Client: The target is a thioredoxin family protein from Eubacteriales: MEIKILGTGCPKCRTIEENLEIALKELNIKAEVTSEGKLAEIVRYGVMITPALAIDDKVVYAGGKALSVEELKDLLAAVQADQ

My starting antibody Fv is: VH: QVQLVQSGAEVKKPGSSVKVSCKASGYPFAYFPISWVRQAPGQGLEYLGIIKPRDGKTNYNEKFKGRVTITADKSTSTAYMELSSLRSEDTAVYYCARMANLPYLQNYSQFVWGQGTMVTVSS VL: DVVMTQSPLSLPVTLGQPASISCRSSQSLLNSYGITALYWFQQRPGQSPRRLIYEASNRYSGVPDRFSGSGSGTDFTLKISRVEAEDVGVYYCMQNIQTSLTFGQGTKLEIK

Predicted complex (target, then binder):
Amino acid sequence: MEIKILGTGCPKCRTIEENLEIALKELNIKAEVTSEGKLAEIVRYGVMITPALAIDDKVVYAGGKALSVEELKDLLAAVQADQ
Amino acid sequence: QVQLVQSGAEVKKPGSSVKVSCKASGYPFAYFPISWVRQAPGQGLEYLGIIKPRDGKTNYNEKFKGRVTITADKSTSTAYMELSSLRSEDTAVYYCARMANLPYLQNYSQFVWGQGTMVTVSS
Amino acid sequence: DVVMTQSPLSLPVTLGQPASISCRSSQSLLNSYGITALYWFQQRPGQSPRRLIYEASNRYSGVPDRFSGSGSGTDFTLKISRVEAEDVGVYYCMQNIQTSLTFGQGTKLEIK
């Protein structure tokens, strides 16, 4: 599982990254997590507000809020259940 | 694979209760809401209520005010729907369905149906 | 409650011809995250409902490409490009914009 955080350097982006690490650990999910901070690359995903998340190059969240640990656990579980 | 397996058919008398089970497999049960829907013979689909097993929060269709109770047992990955004070018009097939209705999750399919449980209410 | 209205309620179709089913909602199904909470199900005679379309236009895995969904806001359409005998059944739209679910009345597709 490859997870890309769209947006870096903002407080919400750092918060969602920290919460994502906790959520992955609590679910015992192995994932490669990277960040994309370049605006041109973020727009290429069709994302207009950050932070956003892509899993295996598919945008799964583009709400621009720092999702909580619990919200991220729900999201990860839903993505895994359909694999 | 994701599966929802429901308990077998029931025949009940008016005024009694029925409890239908829905055993989930193939996914992390606690993280997905389970909805209950029924279908009377020759009729459409009707929502009864929903439960999130992780926190036990429920929401019920007001039509069934005080007659429906939905519960979940995380240790057995099983949801239950109990309908009390049964009437003949409660004769229907009762379905459970797995919900992954996250308002913020995009581009993912999330809905799975159980096989249905026939409940017949007759004197 | 969000009211879902389907038309037609009965749809006789000749094999190999297209079919179109309309669904309207009493309020927009577009949520604050830009997701349209509109789903289509097929129910063959004597069977449980089968999922067809999620988020207005996306086919579930295993659904033939002759099925397509379109629409936005309050007006939605399910199309079958070439009706086959196995497509007989009742089709339901469903909204899931909030916690509660509501369904359209169903459209009975039959071969004439």

Where does it sit?

Consultant: All structures and binding outcomes here are computed predictions, not laboratory measurements. Numbering runs sequentially along each chain, without an antibody scheme.

The site combines a target strand, Lys58 to Tyr61, the following loop, and a helix from Glu70 to Asp82. In heavy-chain CDR-H3, Leu102, Tyr104 and Leu105 gather around target Leu75, while residues 106 to 108 follow the strand. CDR-H1 rests on the helix near target Ala77, and heavy-chain Lys52 and Arg54 form salt bridges with target Asp74, the arginine also reaching Glu70. Light-chain Tyr33 lies against target Tyr61.

Each variant is made from the best design so far, the template, and compared with it.

Client: What happens to predicted binding with heavy-chain Gln106Arg?

Consultant: It is predicted to improve. Arginine keeps the backbone hydrogen bond and packing with target Val60 and also reaches Ala62, so its longer side chain may help by covering more surface. This becomes the template.

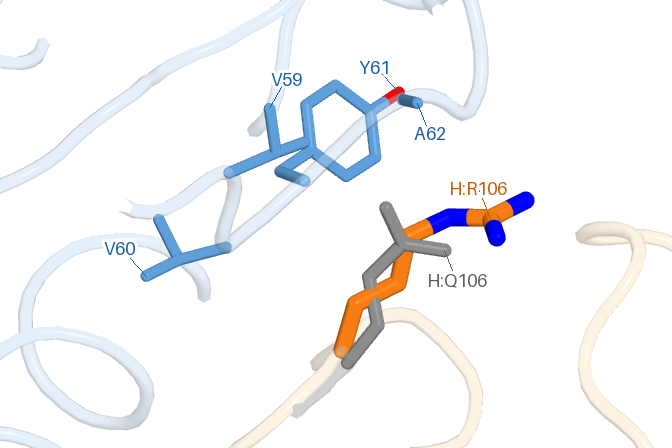
Heavy-chain Gln106Arg beside target Val59 to Ala62, with the old side chain gray, the new one orange and target residues blue. Only one of the repeated predictions is pictured each time, with dashes for its possible hydrogen bonds; the text goes by what most predictions agree on, which may be fewer bonds.

Client: Would heavy-chain Gly26Leu + Leu102Trp + Gln110Tyr disrupt binding?

Consultant: Yes, severely in the prediction, which finds no reliable placement for the antibody. In the template, heavy-chain Leu102 rests on target Asp74, Gln110 grazes target Asp82, and Gly26 has no lasting contact. Tryptophan may be too bulky against the helix, but any of these mutations could be responsible.

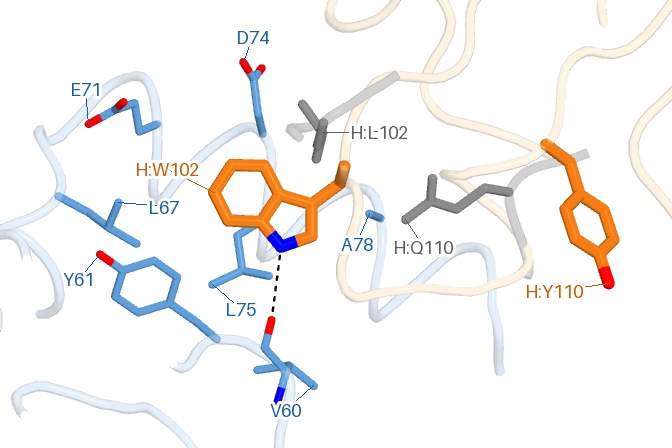
Heavy-chain Leu102Trp + Gln110Tyr, with target residues including Asp74, Leu75 and Ala78.

Client: Is heavy-chain Pro28Phe + Tyr31Asn + Tyr108Asp a stronger or weaker predicted binder than the template?

Consultant: Weaker, as modelled. Heavy-chain Asp108 gains a salt bridge to target Lys58 but gives up tyrosine's packing on Val60 and Val79. Heavy-chain positions 28 and 31 shift from target Ala77 toward Ala81, and heavy-chain Arg54 loses its salt bridge to target Glu70. The new contacts apparently fail to repay that shift along the helix.

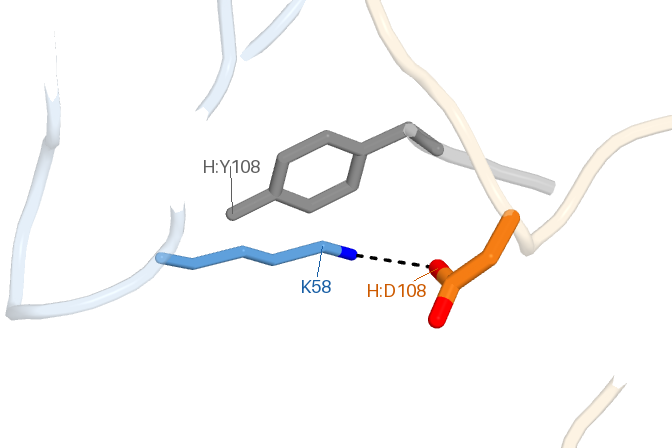
Heavy-chain Tyr108Asp near target Lys58, with the old binder laid onto the new pose.

Client: After heavy-chain Tyr104Asp, does the antibody bind more or less avidly?

Consultant: Far less avidly, the prediction suggests, with no dependable pose. The tyrosine nestles among target Tyr61, Leu67, Glu71 and Leu75 and hydrogen-bonds to the Glu71 backbone. Aspartate probably leaves that largely hydrophobic space unfilled while bringing negative charge to an acidic helix.

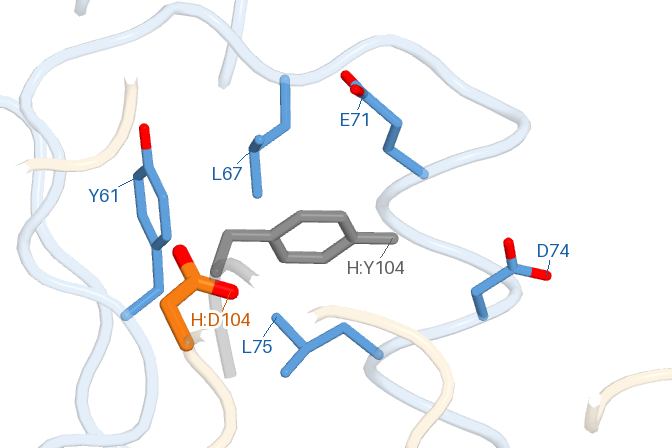
Heavy-chain Tyr104Asp among target Tyr61, Leu67, Glu71, Asp74 and Leu75.

Client: Does heavy-chain Tyr27Leu + Phe32Leu impair binding?

Consultant: No, it improves predicted binding, and both mutations join the template. The contacts don't explain why. Heavy-chain Phe32 lies against target Ala77, Ala78 and Ala81, whereas its replacement only brushes Ala81, as heavy-chain position 27 does before and after. A salt bridge from heavy-chain Arg98 to target Asp82 also disappears.

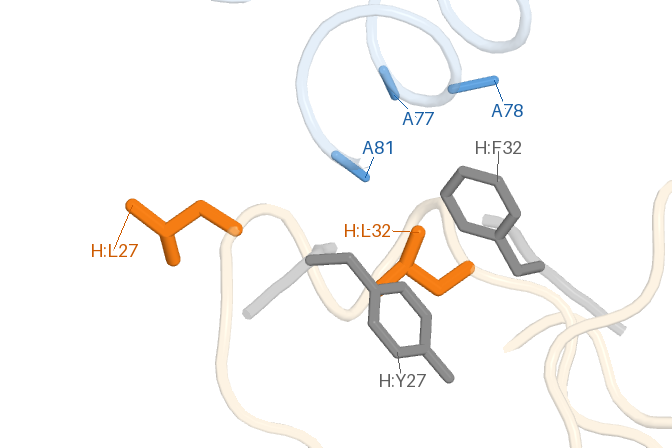
Heavy-chain Tyr27Leu + Phe32Leu beside target Ala77, Ala78 and Ala81.

Client: What if we go with heavy-chain Arg106Phe + light-chain Tyr33Asp?

Consultant: Predicted binding gets much weaker, and the pose becomes uncertain. The template's arginine lies along target Val59, Val60 and Ala62, and its tyrosine against target Tyr61. A rigid ring may suit the strand poorly, or aspartate may fail to replace the aromatic packing; this variant cannot separate the two.

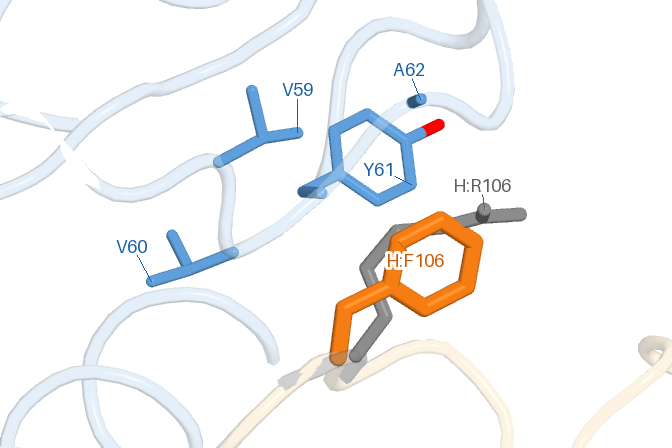
Heavy-chain Arg106Phe beside target Val59, Val60, Tyr61 and Ala62.

Client: Would heavy-chain Pro28Lys + Leu105Asp + Gln110Arg disrupt binding?

Consultant: Yes, computed binding is badly disrupted, and no convincing complex emerges. Heavy-chain Leu105 normally covers target Val60 and Leu75, where burying a charge should be costly. That is a plausible cause, though the variant also replaces the proline touching target Ala77 and a glutamine with no stable contact.

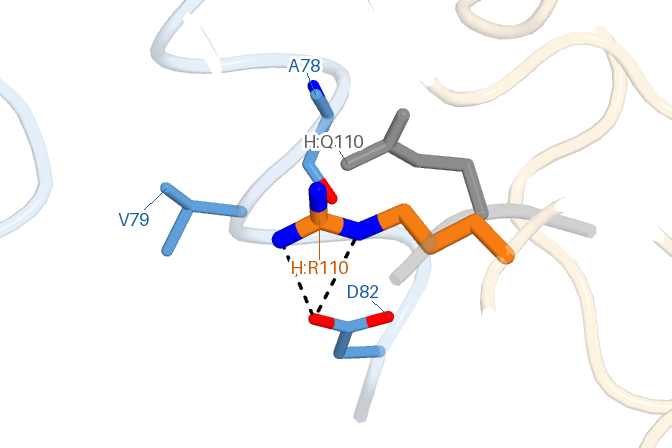
Heavy-chain Gln110Arg near target Ala78, Val79 and Asp82.

Client: Is heavy-chain Tyr31Phe + light-chain Tyr33Gln stronger or weaker than the template?

Consultant: Much weaker, by prediction. The phenylalanine retains tyrosine's packing on target Leu27, Lys73 and Ala77, while the glutamine only skims target Tyr61 and Gly63. That points toward the lost light-chain ring, although the missing heavy-chain hydroxyl could matter too.

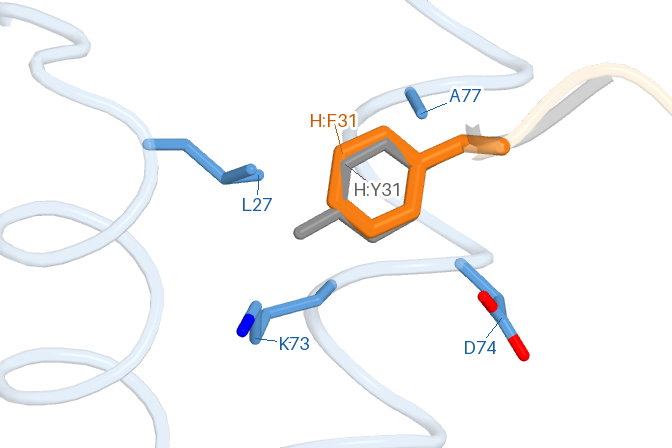
Heavy-chain Tyr31Phe beside target Leu27, Lys73, Asp74 and Ala77.

Client: After heavy-chain Arg106Ile + light-chain Ser100Pro, is binding more or less avid?

Consultant: Less avid, it seems from the prediction. Isoleucine preserves the backbone hydrogen bond to target Val60 but touches Tyr61 in place of Ala62. Light-chain position 100 makes no lasting target contact either way. Shorter reach or a proline-altered loop might account for the decline.

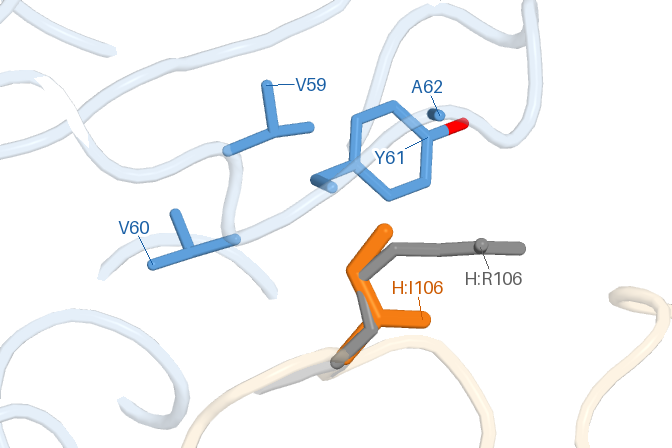
Heavy-chain Arg106Ile alongside target Val59 to Ala62.

Client: Does heavy-chain Tyr108Ala impair binding?

Consultant: No, predicted binding is left about the same, and the template keeps its tyrosine. That residue touches target Lys58, Val60, Val79 and Asp82, while alanine reaches only Val79. Evidently a side chain can touch a broad surface yet contribute little overall.

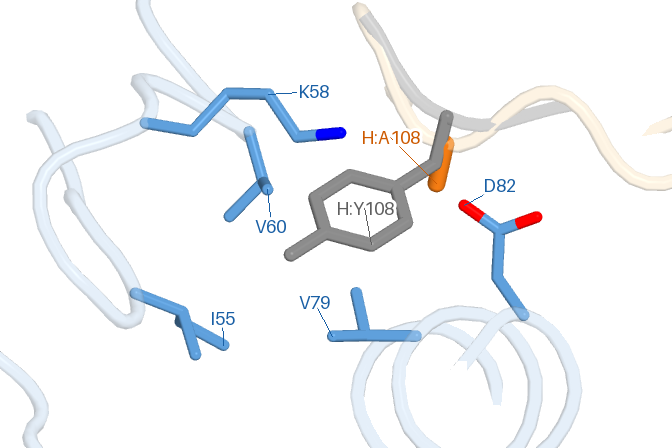
Heavy-chain Tyr108Ala with target residues including Lys58, Val60, Val79 and Asp82.

Client: What happens with heavy-chain Tyr31Glu + Arg98Met + Arg106Ile?

Consultant: Modelled binding gets far weaker. The glutamate still touches target Leu27 and Ala77, but loses Lys73 and sits near Asp74, where repulsion is likely. The isoleucine again lacks contact with target Ala62, and heavy-chain position 98 merely grazes the helix before and after. The charge clash is a reasonable suspect, but it isn't isolated.

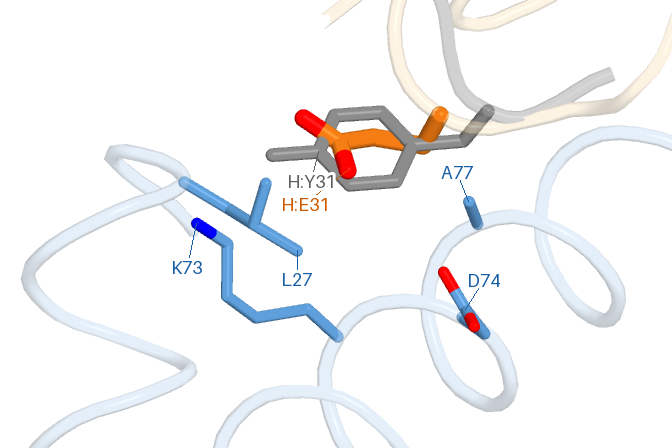
Heavy-chain Tyr31Glu near target Leu27, Lys73, Asp74 and Ala77.

Client: Would heavy-chain Pro28Val + Tyr104His + Asn107Trp disrupt binding?

Consultant: Yes, predicted binding falls sharply, leaving no trustworthy pose. This changes the proline on target Ala77, the tyrosine between target Tyr61 and Leu75, and the asparagine bonded to the strand. Histidine is smaller and more polar than tyrosine, and tryptophan may crowd the strand, so the damage could be shared.

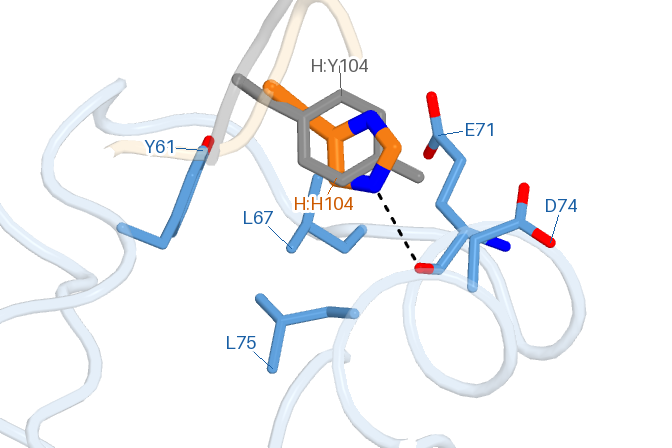
Heavy-chain Tyr104His among target Tyr61, Leu67, Glu71 and Leu75.

Client: Is the heavy-chain Asn107Val variant a stronger or weaker binder?

Consultant: It is predicted to be weaker. Asparagine hydrogen-bonds through its backbone to target Lys58 and also bonds to the Val59 backbone. Valine loses these links and just brushes target Val79, while heavy-chain Tyr108 slips off target Val60 and Val79. Asparagine's polar side chain probably helps hold the loop against the strand.

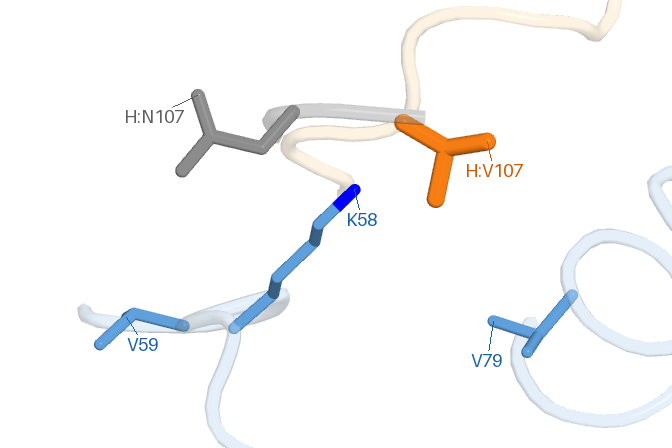
Heavy-chain Asn107Val with target Lys58, Val59 and Val79.

Client: After light-chain Tyr33Ser, does the antibody bind more or less avidly?

Consultant: Far less avidly, as computed. The tyrosine leans on target Tyr61, whereas serine makes no persistent contact. This lone mutation suggests the ring matters greatly, and its loss could also explain the earlier variants carrying aspartate or glutamine here.

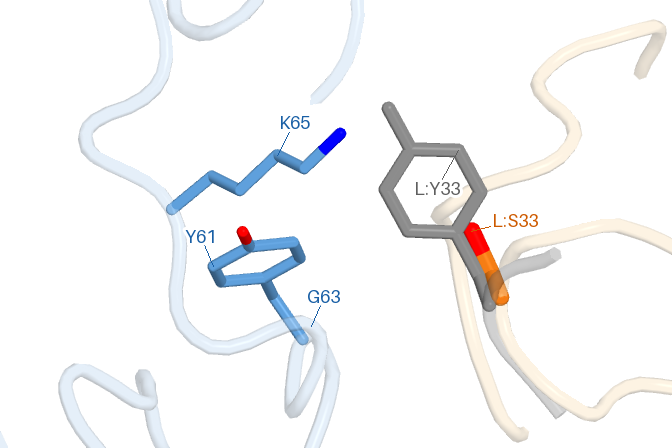
Light-chain Tyr33Ser near target Tyr61, Gly63 and Lys65.

Client: Does heavy-chain Pro28Asn + heavy-chain Gln110Ser + light-chain Thr99Val impair binding?

Consultant: No, predicted binding improves, and this becomes the template. The asparagine stays on target Ala77 and adds a hydrogen bond to Gln80. The serine bonds to target Asp82, where glutamine had no firm contact. Light-chain position 99 still lacks a steady partner.

Heavy-chain Arg98 also bonds to the target Ala81 backbone, and heavy-chain Leu32 and Ala100 settle onto the helix, though some packing on target Ala62 and Asp82 is lost. A better polar fit at the helix end may explain the gain, but no single mutation can claim it.

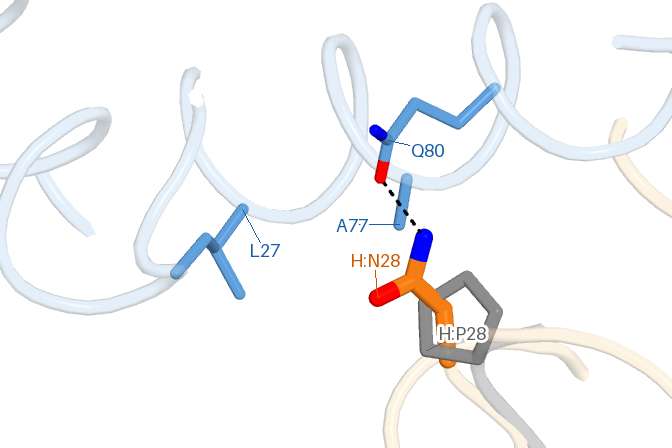
Heavy-chain Pro28Asn beside target Leu27, Ala77 and Gln80.

Client: What happens if we go with heavy-chain Asn107Gly?

Consultant: Binding is expected to weaken. Glycine keeps the backbone hydrogen bond to target Lys58 but loses the packing there and the bond to Val59. Together with the valine result, this suggests the asparagine side chain itself is useful. Glycine may also loosen the loop.

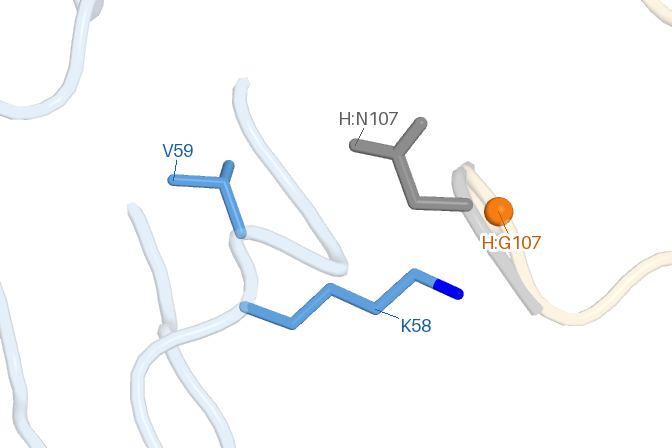
Heavy-chain Asn107Gly beside target Lys58 and Val59.

Client: Would heavy-chain Leu105Tyr + Arg106Glu + Ser110Arg disrupt binding?

Consultant: Yes, predicted binding drops steeply, with no settled pose. In the template, the leucine fits against target Val60 and Leu75, the arginine follows the strand, and the serine bonds to target Asp82. Larger residues at heavy-chain 105 and 110 may not fit, and reversing the charge at 106 may add to the cost.

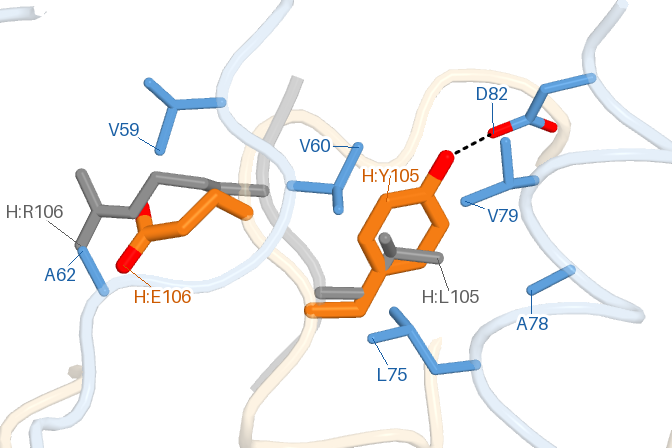
Heavy-chain Leu105Tyr + Arg106Glu with target residues including Val59, Val60 and Leu75.

Client: Which design comes out best overall?

Consultant: The one carrying heavy-chain Tyr27Leu + Pro28Asn + Phe32Leu + Gln106Arg + Gln110Ser and light-chain Thr99Val. It is predicted to bind far better than the start, with a confidently modelled interface: VH: QVQLVQSGAEVKKPGSSVKVSCKASGLNFAYLPISWVRQAPGQGLEYLGIIKPRDGKTNYNEKFKGRVTITADKSTSTAYMELSSLRSEDTAVYYCARMANLPYLRNYSSFVWGQGTMVTVSS VL: DVVMTQSPLSLPVTLGQPASISCRSSQSLLNSYGITALYWFQQRPGQSPRRLIYEASNRYSGVPDRFSGSGSGTDFTLKISRVEAEDVGVYYCMQNIQVSLTFGQGTKLEIK

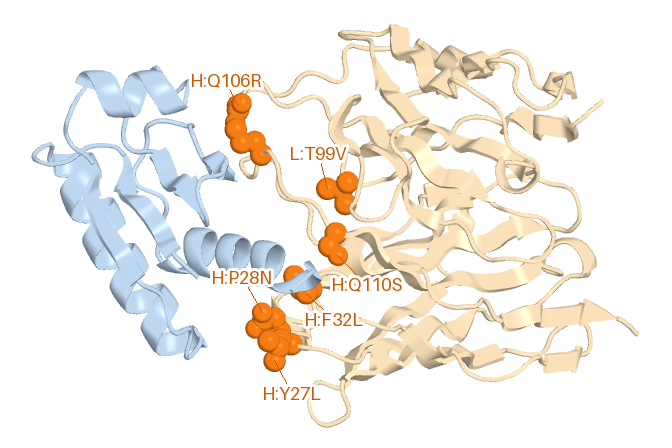
The whole final complex, with the target pale blue, the binder pale orange and side chains that differ from the start as orange spheres.

Client: So what does this target want from a binder?

Consultant: The predictions most clearly favor tyrosine at heavy-chain 104, among target Tyr61, Leu67 and Leu75, tyrosine at light-chain 33 against target Tyr61, and asparagine at heavy-chain 107 bonding to the strand. They also prefer arginine to glutamine at heavy-chain 106, whose backbone pairs with target Val60.

Combined variants point less directly to leucines at heavy-chain 27, 32, 102 and 105, an aromatic residue at heavy-chain 31, and small hydrogen-bonding residues at heavy-chain 28 and 110, facing target Gln80 and Asp82. Heavy-chain Lys52 and Arg54 and light-chain Arg51 complement the helix's acidic residues, though no variant tests them. The ring of heavy-chain Tyr108 appears dispensable.

The predictions argue against small or charged replacements for heavy-chain Tyr104 and light-chain Tyr33, and against removing the amide of heavy-chain Asn107. More tentatively, they disfavor acidic residues beside target Asp74 or Leu75, and extra bulk where CDR-H3 already meets the helix.